The target is a P-II family nitrogen regulator from Acidobacteriota.

Target sequence: MKEIKAIVQPFMVEAILHRLEDLEIPGLTLSEVRGWGRSRAEGARESVQEAGHAFALKTKIEVVVPDAMVEPIVDAISSAARTGRPGDGKIFVSGVERALRIRTGEEDEDGL

Starting nanobody, numbered sequentially along the chain: EVQLVESGGGLVQAGGSLRLSCVASGITIGDGLMAWYRQPPGNERDWVATISGGNTQYADSVKGRFTVSRDNAKNTLYLQMNSLEPEDTATYYCWDFRAEIWGQGTLVTVSS

Computed backbone of the complex, before any changes:
Amino acid sequence: MKEIKAIVQPFMVEAILHRLEDLEIPGLTLSEVRGWGRSRAEGARESVQEAGHAFALKTKIEVVVPDAMVEPIVDAISSAARTGRPGDGKIFVSGVERALRIRTGEEDEDGL
Amino acid sequence: EVQLVESGGGLVQAGGSLRLSCVASGITIGDGLMAWYRQPPGNERDWVATISGGNTQYADSVKGRFTVSRDNAKNTLYLQMNSLEPEDTATYYCWDFRAEIWGQGTLVTVSS
Repeated sequence: MKEIKAIVQPFMVEAILHRLEDLEIPGLTLSEVRGWGRSRAEGARESVQEAGHAFALKTKIEVVVPDAMVEPIVDAISSAARTGRPGDGKIFVSGVERALRIRTGEEDEDGL
Repeated sequence: EVQLVESGGGLVQAGGSLRLSCVASGITIGDGLMAWYRQPPGNERDWVATISGGNTQYADSVKGRFTVSRDNAKNTLYLQMNSLEPEDTATYYCWDFRAEIWGQGTLVTVSS
């Protein structure tokens, strides 16, 4: 199992979700986050002021999937989110050692 | 017992074509998410193509040359491979998302 974490521009989220609908992923979470990095001021379309610094408003997408789903999902997210400009975002893939569905106790891939 | 069995591999000259089959038993493939992967000799398994419902997705290295399809009456997934190159030499695997299983693989060798 792997976790896919994508930090993307908020206005691209609808296009990304349409591309992901066909992949029958078990589910995903979205959160609003604030990015502070080398590309935040160059290409950010949305920013917020916090503690005297400008942050880029981003959306974080998180999903845990079987290993075989990683590459199709990474391709779907990256192709939908690409503008070619700074601030398009990043995708991280990390291992997940355990998963547990709280309601049923189903574990690992069964818990997704 | 749920199984996926690949066939149709073999030796082919560069520029040639092959059609791989993946026959499912113990499950009905329907409109479910399935994929083709390949493992070149001595390398990691690489994503090739995905089908879900009527939608298809391809790795850049095979786009325009490979076509994934399925025949639900035969419970079979296909990979049509055209304009084969020596770099396409690999063991090809099919994968089913819902059953979370791999086939045993079929070897494709492309000679120059």

All structures and binding effects here are computed predictions, and experiments might show otherwise.

## Step 1: Glu100His

Q: The binder's Glu100, in CDR3, rests against the target's Glu109, with the target's Asp110 also close. What does Glu100His do?

A: It ranks lower than the starting design, which remains the parent sequence. Removing a negative charge near two others looks helpful, but the variant cannot be placed reliably on the target, and the contacts do not explain the loss.

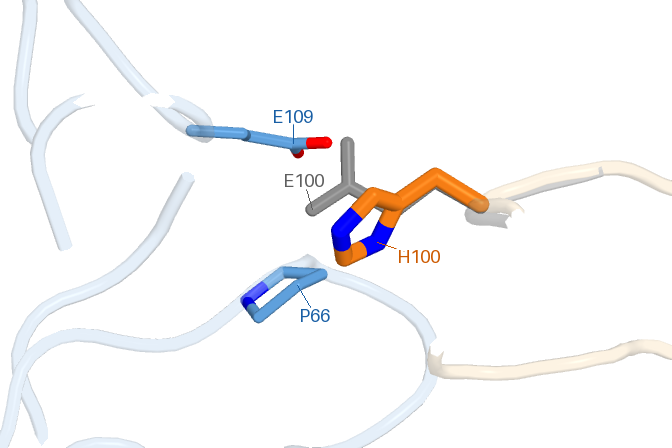
Glu100His is overlaid on the earlier pose, with the old side chain gray, the new one orange, and the target's Pro66 and Glu109 blue. In every panel, a dashed line is a polar contact in that particular model; the text follows the consensus of the predictions, so the two can differ.

## Step 2: Thr50Ser + Ser52Gly

Q: What happens when Thr50Ser + Ser52Gly trims two CDR2 side chains?

A: The variant is predicted to bind more weakly, and its position is uncertain. Thr50 only grazes the target's Leu23 and Pro72, whereas Ser52 hydrogen-bonds to the target's Glu24 and Asp22 backbone. Losing the serine hydroxyl may matter, but either substitution could be responsible.

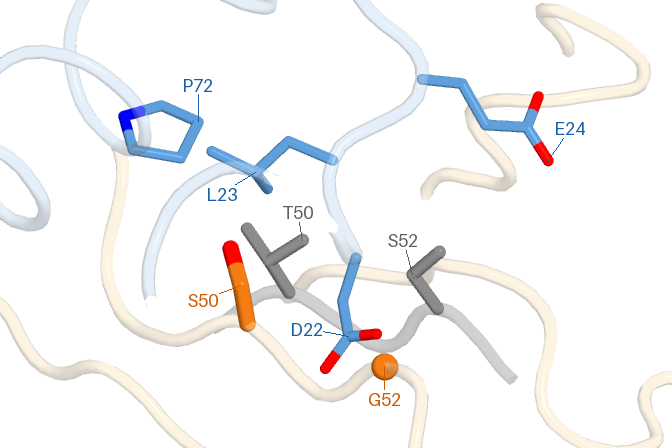
Thr50Ser + Ser52Gly is shown with the target's Asp22, Leu23, Glu24 and Pro72.

## Step 3: Asp31Asn

Q: How does Asp31Asn, which neutralizes an acid in CDR1, fare?

A: It ranks lower. Asp31 only brushes the target's Glu24, and the variant has no dependable bound structure, so the cause is unclear.

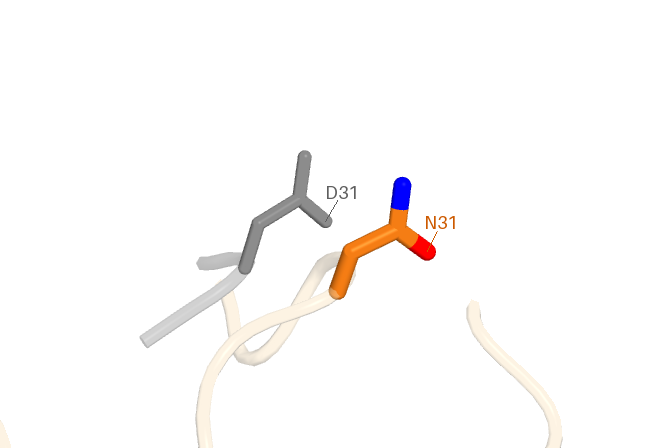
Asp31Asn is shown with no target residue near enough to draw.

## Step 4: Gln57His

Q: What follows when Gln57His puts a ring into CDR2?

A: Predicted binding is tighter, and this becomes the parent sequence. Gln57 lies against the target's Pro72 and hydrogen-bonds to its backbone and to the target's Asp75. Histidine gives up the backbone bond, keeps the other contacts and adds the target's Glu71, perhaps because a flat ring suits this helix surface.

The binder also shifts. Its framework Trp47 moves from the target's Pro72 and Asp75 to Asp67 and Ala68, its Leu33 leaves the target's Leu23, and its Thr50 gains a hydrogen bond to the target's Ala68 backbone.

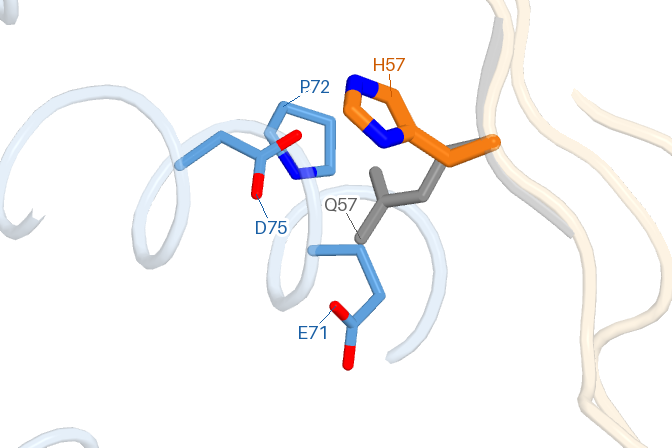
Gln57His is shown with the target's Glu71, Pro72 and Asp75, the old binder overlaid on the new pose.

## Step 5: Leu33His

Q: How does histidine do in CDR1, as Leu33His?

A: This variant ranks far lower and finds no convincing position. Leu33 sits against the target's Met69, a pairing of two greasy side chains that a polar ring probably disrupts.

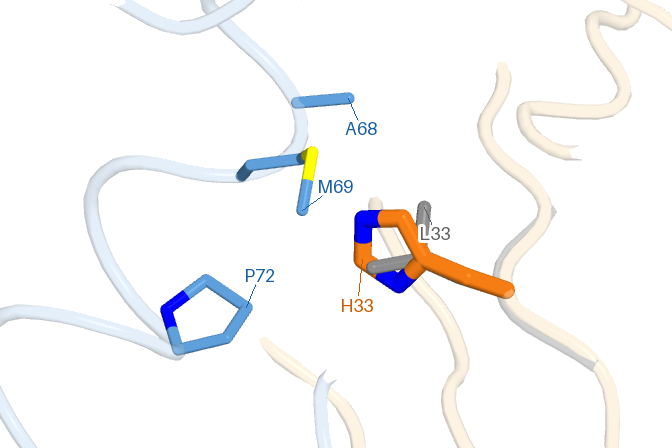
Leu33His is overlaid on the earlier pose beside the target's Ala68, Met69 and Pro72.

## Step 6: Ser52Pro

Q: What is the effect of Ser52Pro in CDR2?

A: The design is predicted to bind much more weakly, with no reliable placement. Ser52 now only skims the target's Leu23, so there is little contact to lose. Proline restricts the backbone and removes its amide hydrogen, which may distort the loop.

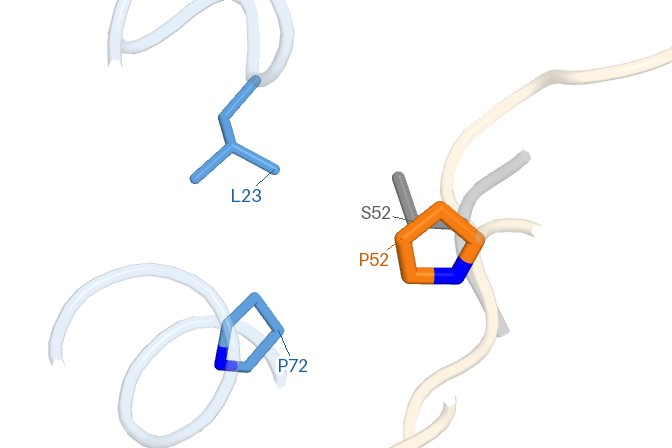
Ser52Pro is overlaid on the earlier pose beside the target's Leu23 and Pro72.

## Step 7: Glu100Gln

Q: Glu100Gln turns an acid into an amide of similar size. How does it compare?

A: It ranks higher and is carried forward. In the current pose, neither residue keeps a lasting contact with the target. Less negative charge near an acidic surface might help, but histidine also removes that charge and ranks lower in step 1, on a different parent sequence. Charge alone is therefore not a full explanation.

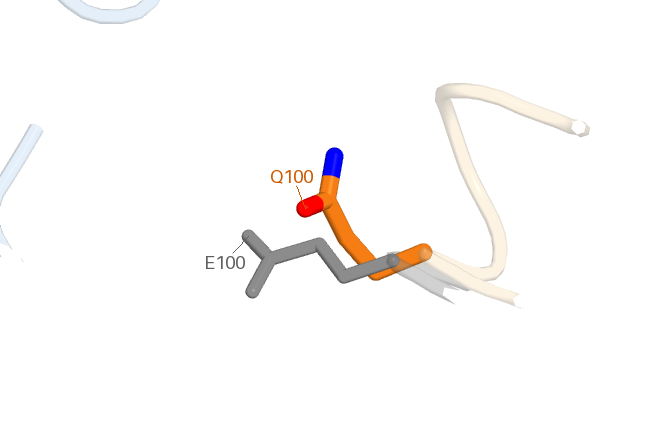
Glu100Gln is shown with no target residue close enough to include.

## Step 8: Thr50Val

Q: Thr50Val exchanges a hydroxyl for a methyl group. What results?

A: Much weaker binding is predicted. Thr50 nestles against the target's Ala68 and hydrogen-bonds to its backbone, which valine's side chain cannot do. Valine meets the target's Leu23 and Pro72 instead, Trp47 slides back to the target's Pro72 and Asp75, and His57 loses the target's Glu71. The hydroxyl seems to anchor the pose reached in step 4.

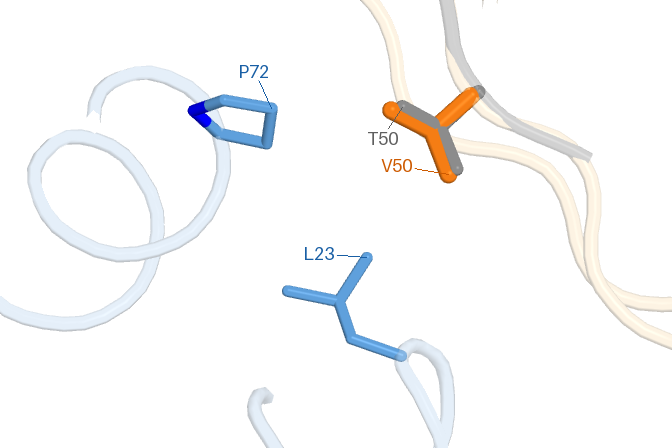
Thr50Val is shown with the target's Leu23 and Pro72, the old binder overlaid on the new pose.

## Step 9: Trp95Phe + Arg98Ser

Q: What comes of shrinking two CDR3 residues with Trp95Phe + Arg98Ser?

A: The pair ranks far lower, and the complex is poorly defined. Trp95 covers the target's Pro66 and Ala68, while Arg98 forms a salt bridge with the target's Glu24. Phenylalanine offers less surface and serine has no charge, so either loss could contribute.

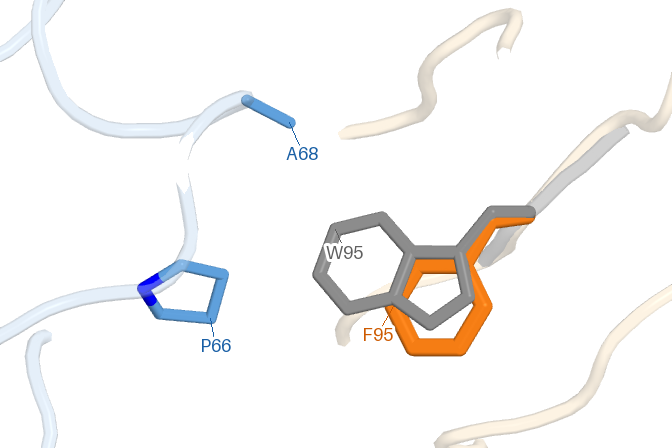
Trp95Phe is overlaid on the earlier pose beside the target's Pro66 and Ala68.

## Step 10: His57Ala

Q: His57Ala leaves only a methyl side chain. How does the design respond?

A: It is predicted to bind far more weakly and has no clear docking position. Alanine is probably too short to replace the ring's contacts with the target's Glu71 and Pro72.

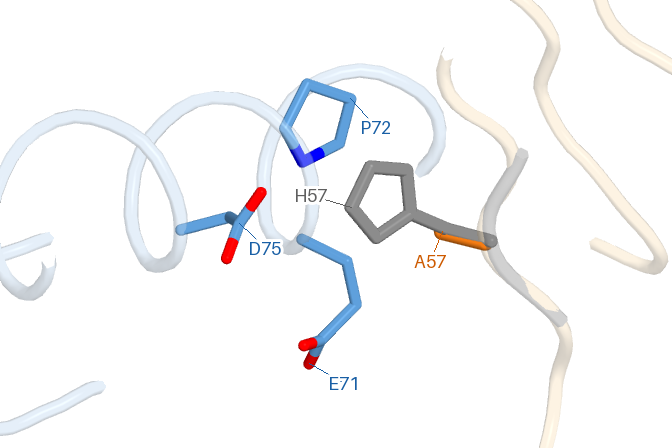
His57Ala is overlaid on the earlier pose beside the target's Glu71, Pro72 and Asp75.

## Step 11: Leu33Asp + Arg98Thr

Q: Where does Leu33Asp + Arg98Thr, spanning CDR1 and CDR3, rank?

A: It ranks far lower, without a trustworthy pose. An acid replaces the hydrophobic partner of the target's Met69, and threonine cannot keep the salt bridge to the target's Glu24. Both make the binder more negative against an acidic site, though their effects cannot be separated.

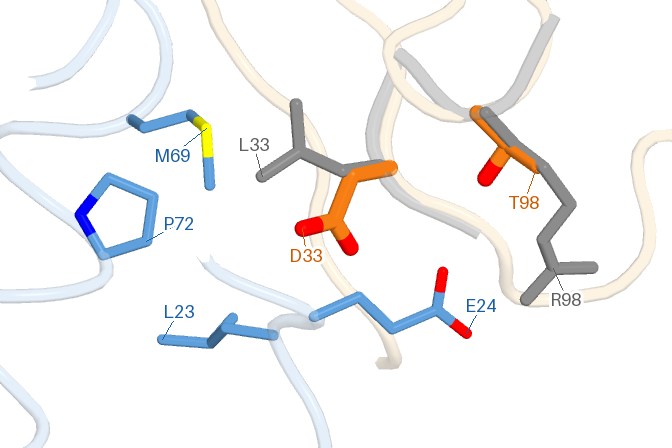
Leu33Asp + Arg98Thr is overlaid on the earlier pose beside the target's Leu23, Glu24, Met69 and Pro72.

## Step 12: Ser52Ile + Phe97Arg

Q: Ser52Ile + Phe97Arg adds hydrophobic bulk to CDR2 and a positive charge to CDR3. What happens?

A: The design is predicted to bind more tightly and becomes the parent sequence. Where serine hardly reaches the target's Leu23, isoleucine rests on both that residue and the target's Pro72. Arg97 keeps phenylalanine's contacts with the target's Glu24 and Met69 and adds a hydrogen bond to the Glu24 backbone. This step alone cannot divide the credit.

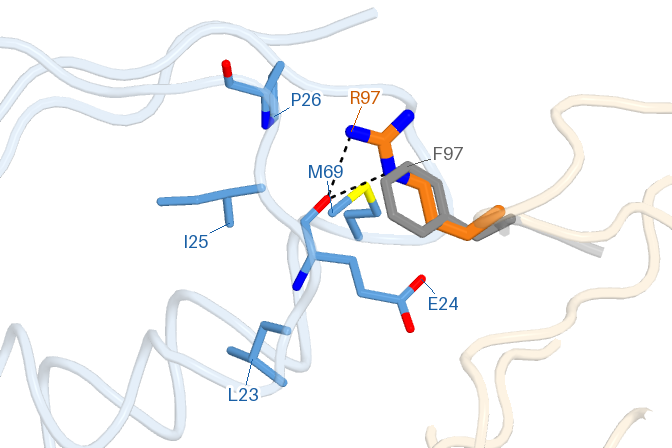
Phe97Arg is shown with the target's Leu23, Glu24, Ile25, Pro26 and Met69.

## Step 13: Ile52Ser

Q: What if Ile52Ser restores serine while Arg97 stays?

A: The reversion ranks lower, so isoleucine itself contributes in this background. Serine trades the target's Leu23 and Pro72 for contact with its Asp22, including a backbone hydrogen bond. As the binder shifts, Leu33 gains the target's Leu23 and Glu24, but Trp47 leaves the target's Asp67 and Ala68, and Thr50 loses its hydrogen bond. The new contacts apparently do not repay those losses.

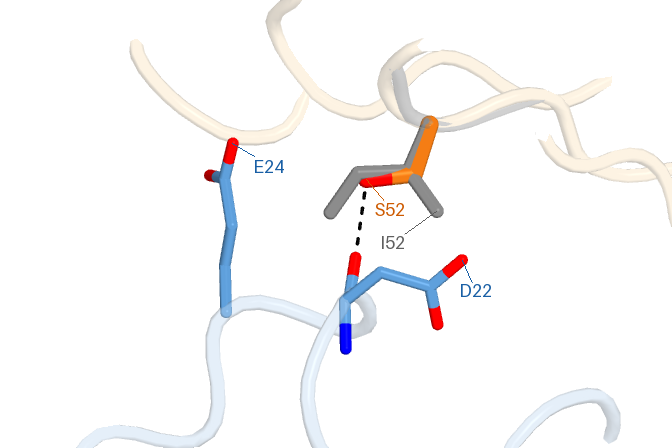
Ile52Ser is shown with the target's Asp22 and Glu24, the old binder overlaid on the new pose.

## Step 14: Arg97Pro

Q: How does Arg97Pro in CDR3 affect the design?

A: Predicted binding is weaker. Proline holds none of arginine's contacts with the target's Glu24 and Met69, probably for lack of reach and of a hydrogen-bond donor. The binder's Trp47 also loses touch with the target's Glu71.

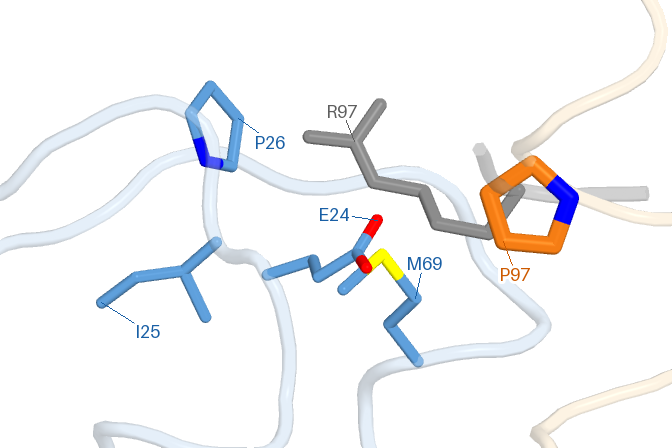
Arg97Pro is shown with the target's Glu24, Ile25, Pro26 and Met69.

## Step 15: Thr50Val

Q: What does Thr50Val do now that the binder carries Ile52 and Arg97?

A: Again it ranks far lower. The bond to the target's Ala68 backbone disappears, and valine only grazes the target's Leu23 and Pro72. Trp47 and His57 change contacts as in step 8, supporting the idea that the hydroxyl holds the pose.

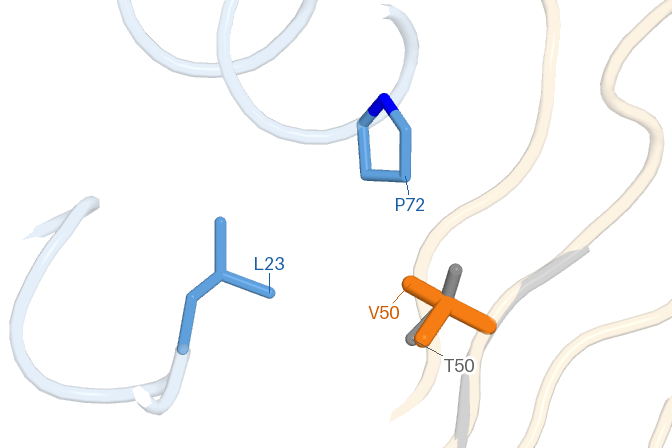
Thr50Val appears beside the target's Leu23 and Pro72, the old binder overlaid on the new pose.

## Step 16: Arg98His

Q: What does Arg98His, with its shorter and mostly neutral side chain, change?

A: The ranking is about the same, and the parent sequence keeps arginine. Histidine leans on the target's Glu24 and hydrogen-bonds to it, which seems to make up for the lost salt bridge.

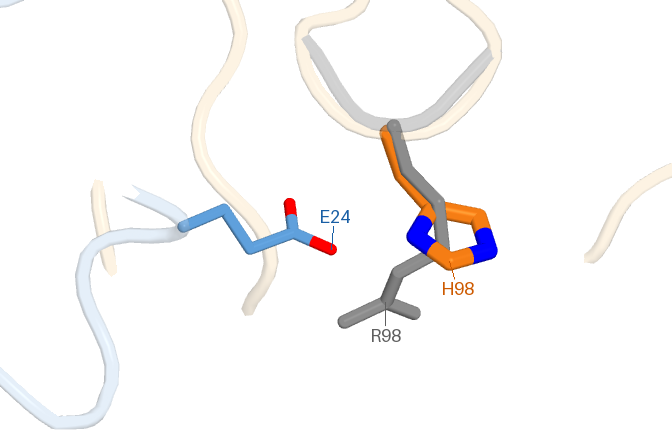
Arg98His is shown with the target's Glu24.

## Step 17: Arg97Tyr

Q: Arg97Tyr returns an aromatic ring to this position. How does it fare?

A: Predicted binding is essentially unchanged, so Arg97 stays. Tyrosine likewise lies against the target's Glu24 and Met69 and hydrogen-bonds to the Glu24 backbone. Reach and a donor group appear to matter more here than charge.

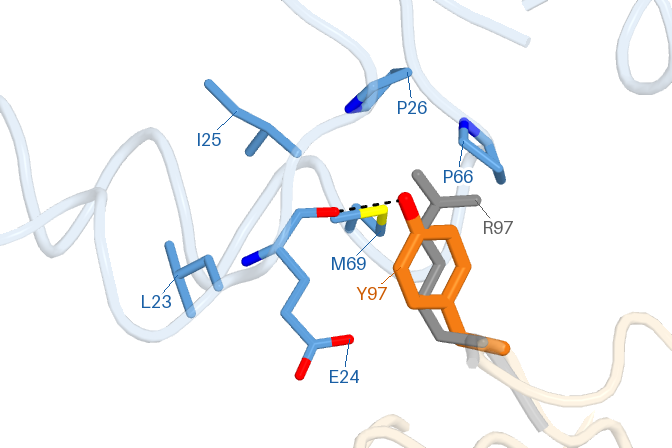
Arg97Tyr is shown with the target's Leu23, Glu24, Ile25, Pro26, Pro66 and Met69.

## Step 18: Thr50Leu

Q: What about a larger hydrophobic residue in CDR2, as in Thr50Leu?

A: It ranks lower. Leucine reaches the target's Leu23, Met69 and Pro72 but forfeits the bond to its Ala68. In the shifted pose, Trp47 leaves the target's Asp67 and Ala68, Ile52 leaves the target's Leu23, and the binder's Asp46 nears the like-charged target Glu71. Added hydrophobic contact seems not to offset this rearrangement.

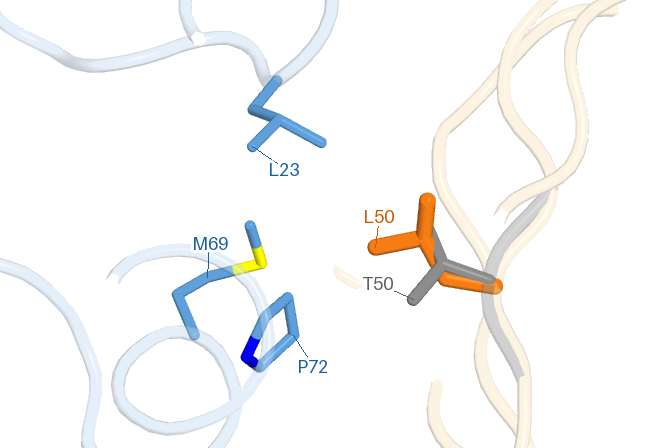
Thr50Leu is shown with the target's Leu23, Met69 and Pro72, the old binder overlaid on the new pose.

## Step 19: Thr50Ser + Arg97Met

Q: What is the result of Thr50Ser + Arg97Met?

A: The pair is predicted to bind more weakly and is not kept. Serine retains the bond to the target's Ala68 backbone but loses threonine's snug fit there, although the binder's Leu33 now touches that alanine. Methionine still meets the target's Glu24 and Met69, without arginine's hydrogen bond. Either loss could explain the drop.

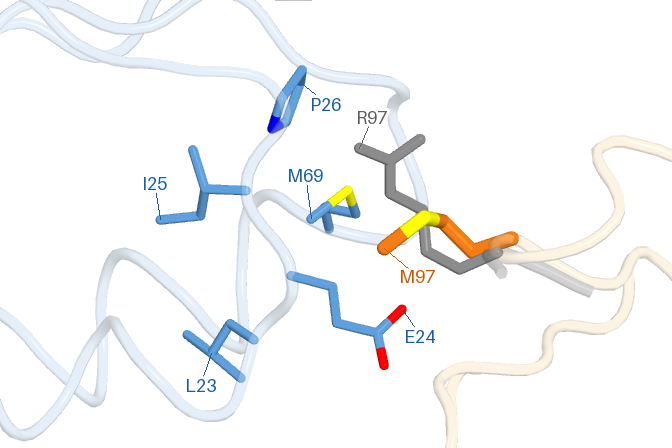
Arg97Met is shown with the target's Leu23, Glu24, Ile25, Pro26 and Met69.

## What the predictions favor

The best design comes from step 12 and carries Ser52Ile + Gln57His + Phe97Arg + Glu100Gln. It ranks far higher than the start, and its interface is predicted with moderate confidence.

Final sequence: EVQLVESGGGLVQAGGSLRLSCVASGITIGDGLMAWYRQPPGNERDWVATIIGGNTHYADSVKGRFTVSRDNAKNTLYLQMNSLEPEDTATYYCWDRRAQIWGQGTLVTVSS

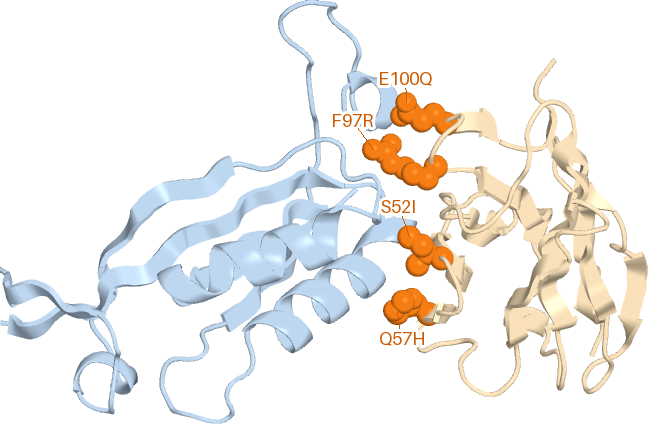
The final complex shows the target in pale blue and the binder in pale orange, with substituted side chains as orange spheres.

Along the target's stretch from Pro66 to Pro72, the predictions favor close packing secured by backbone hydrogen bonds. The binder's Thr50 and framework Tyr37 both bond to the target's Ala68, which the binder's Trp47 and Trp95 also cover, though none of these aromatics is varied alone. Hydrophobic Leu33 suits the target's Met69, and the His57 ring suits the target's Glu71 and Pro72.

At the target's Leu23 and Glu24, the predictions favor hydrophobic isoleucine at binder position 52, a long hydrogen-bond donor such as arginine or tyrosine at 97, and a glutamate partner such as arginine or histidine at 98. Glutamine is preferred to glutamate at 100, for no evident contact reason.

The predictions disfavor valine or leucine at binder position 50, polar replacements at 33, alanine at 57, and proline at 52 or 97. New contacts gained at the cost of Thr50's hydrogen bond consistently go with a lower rank.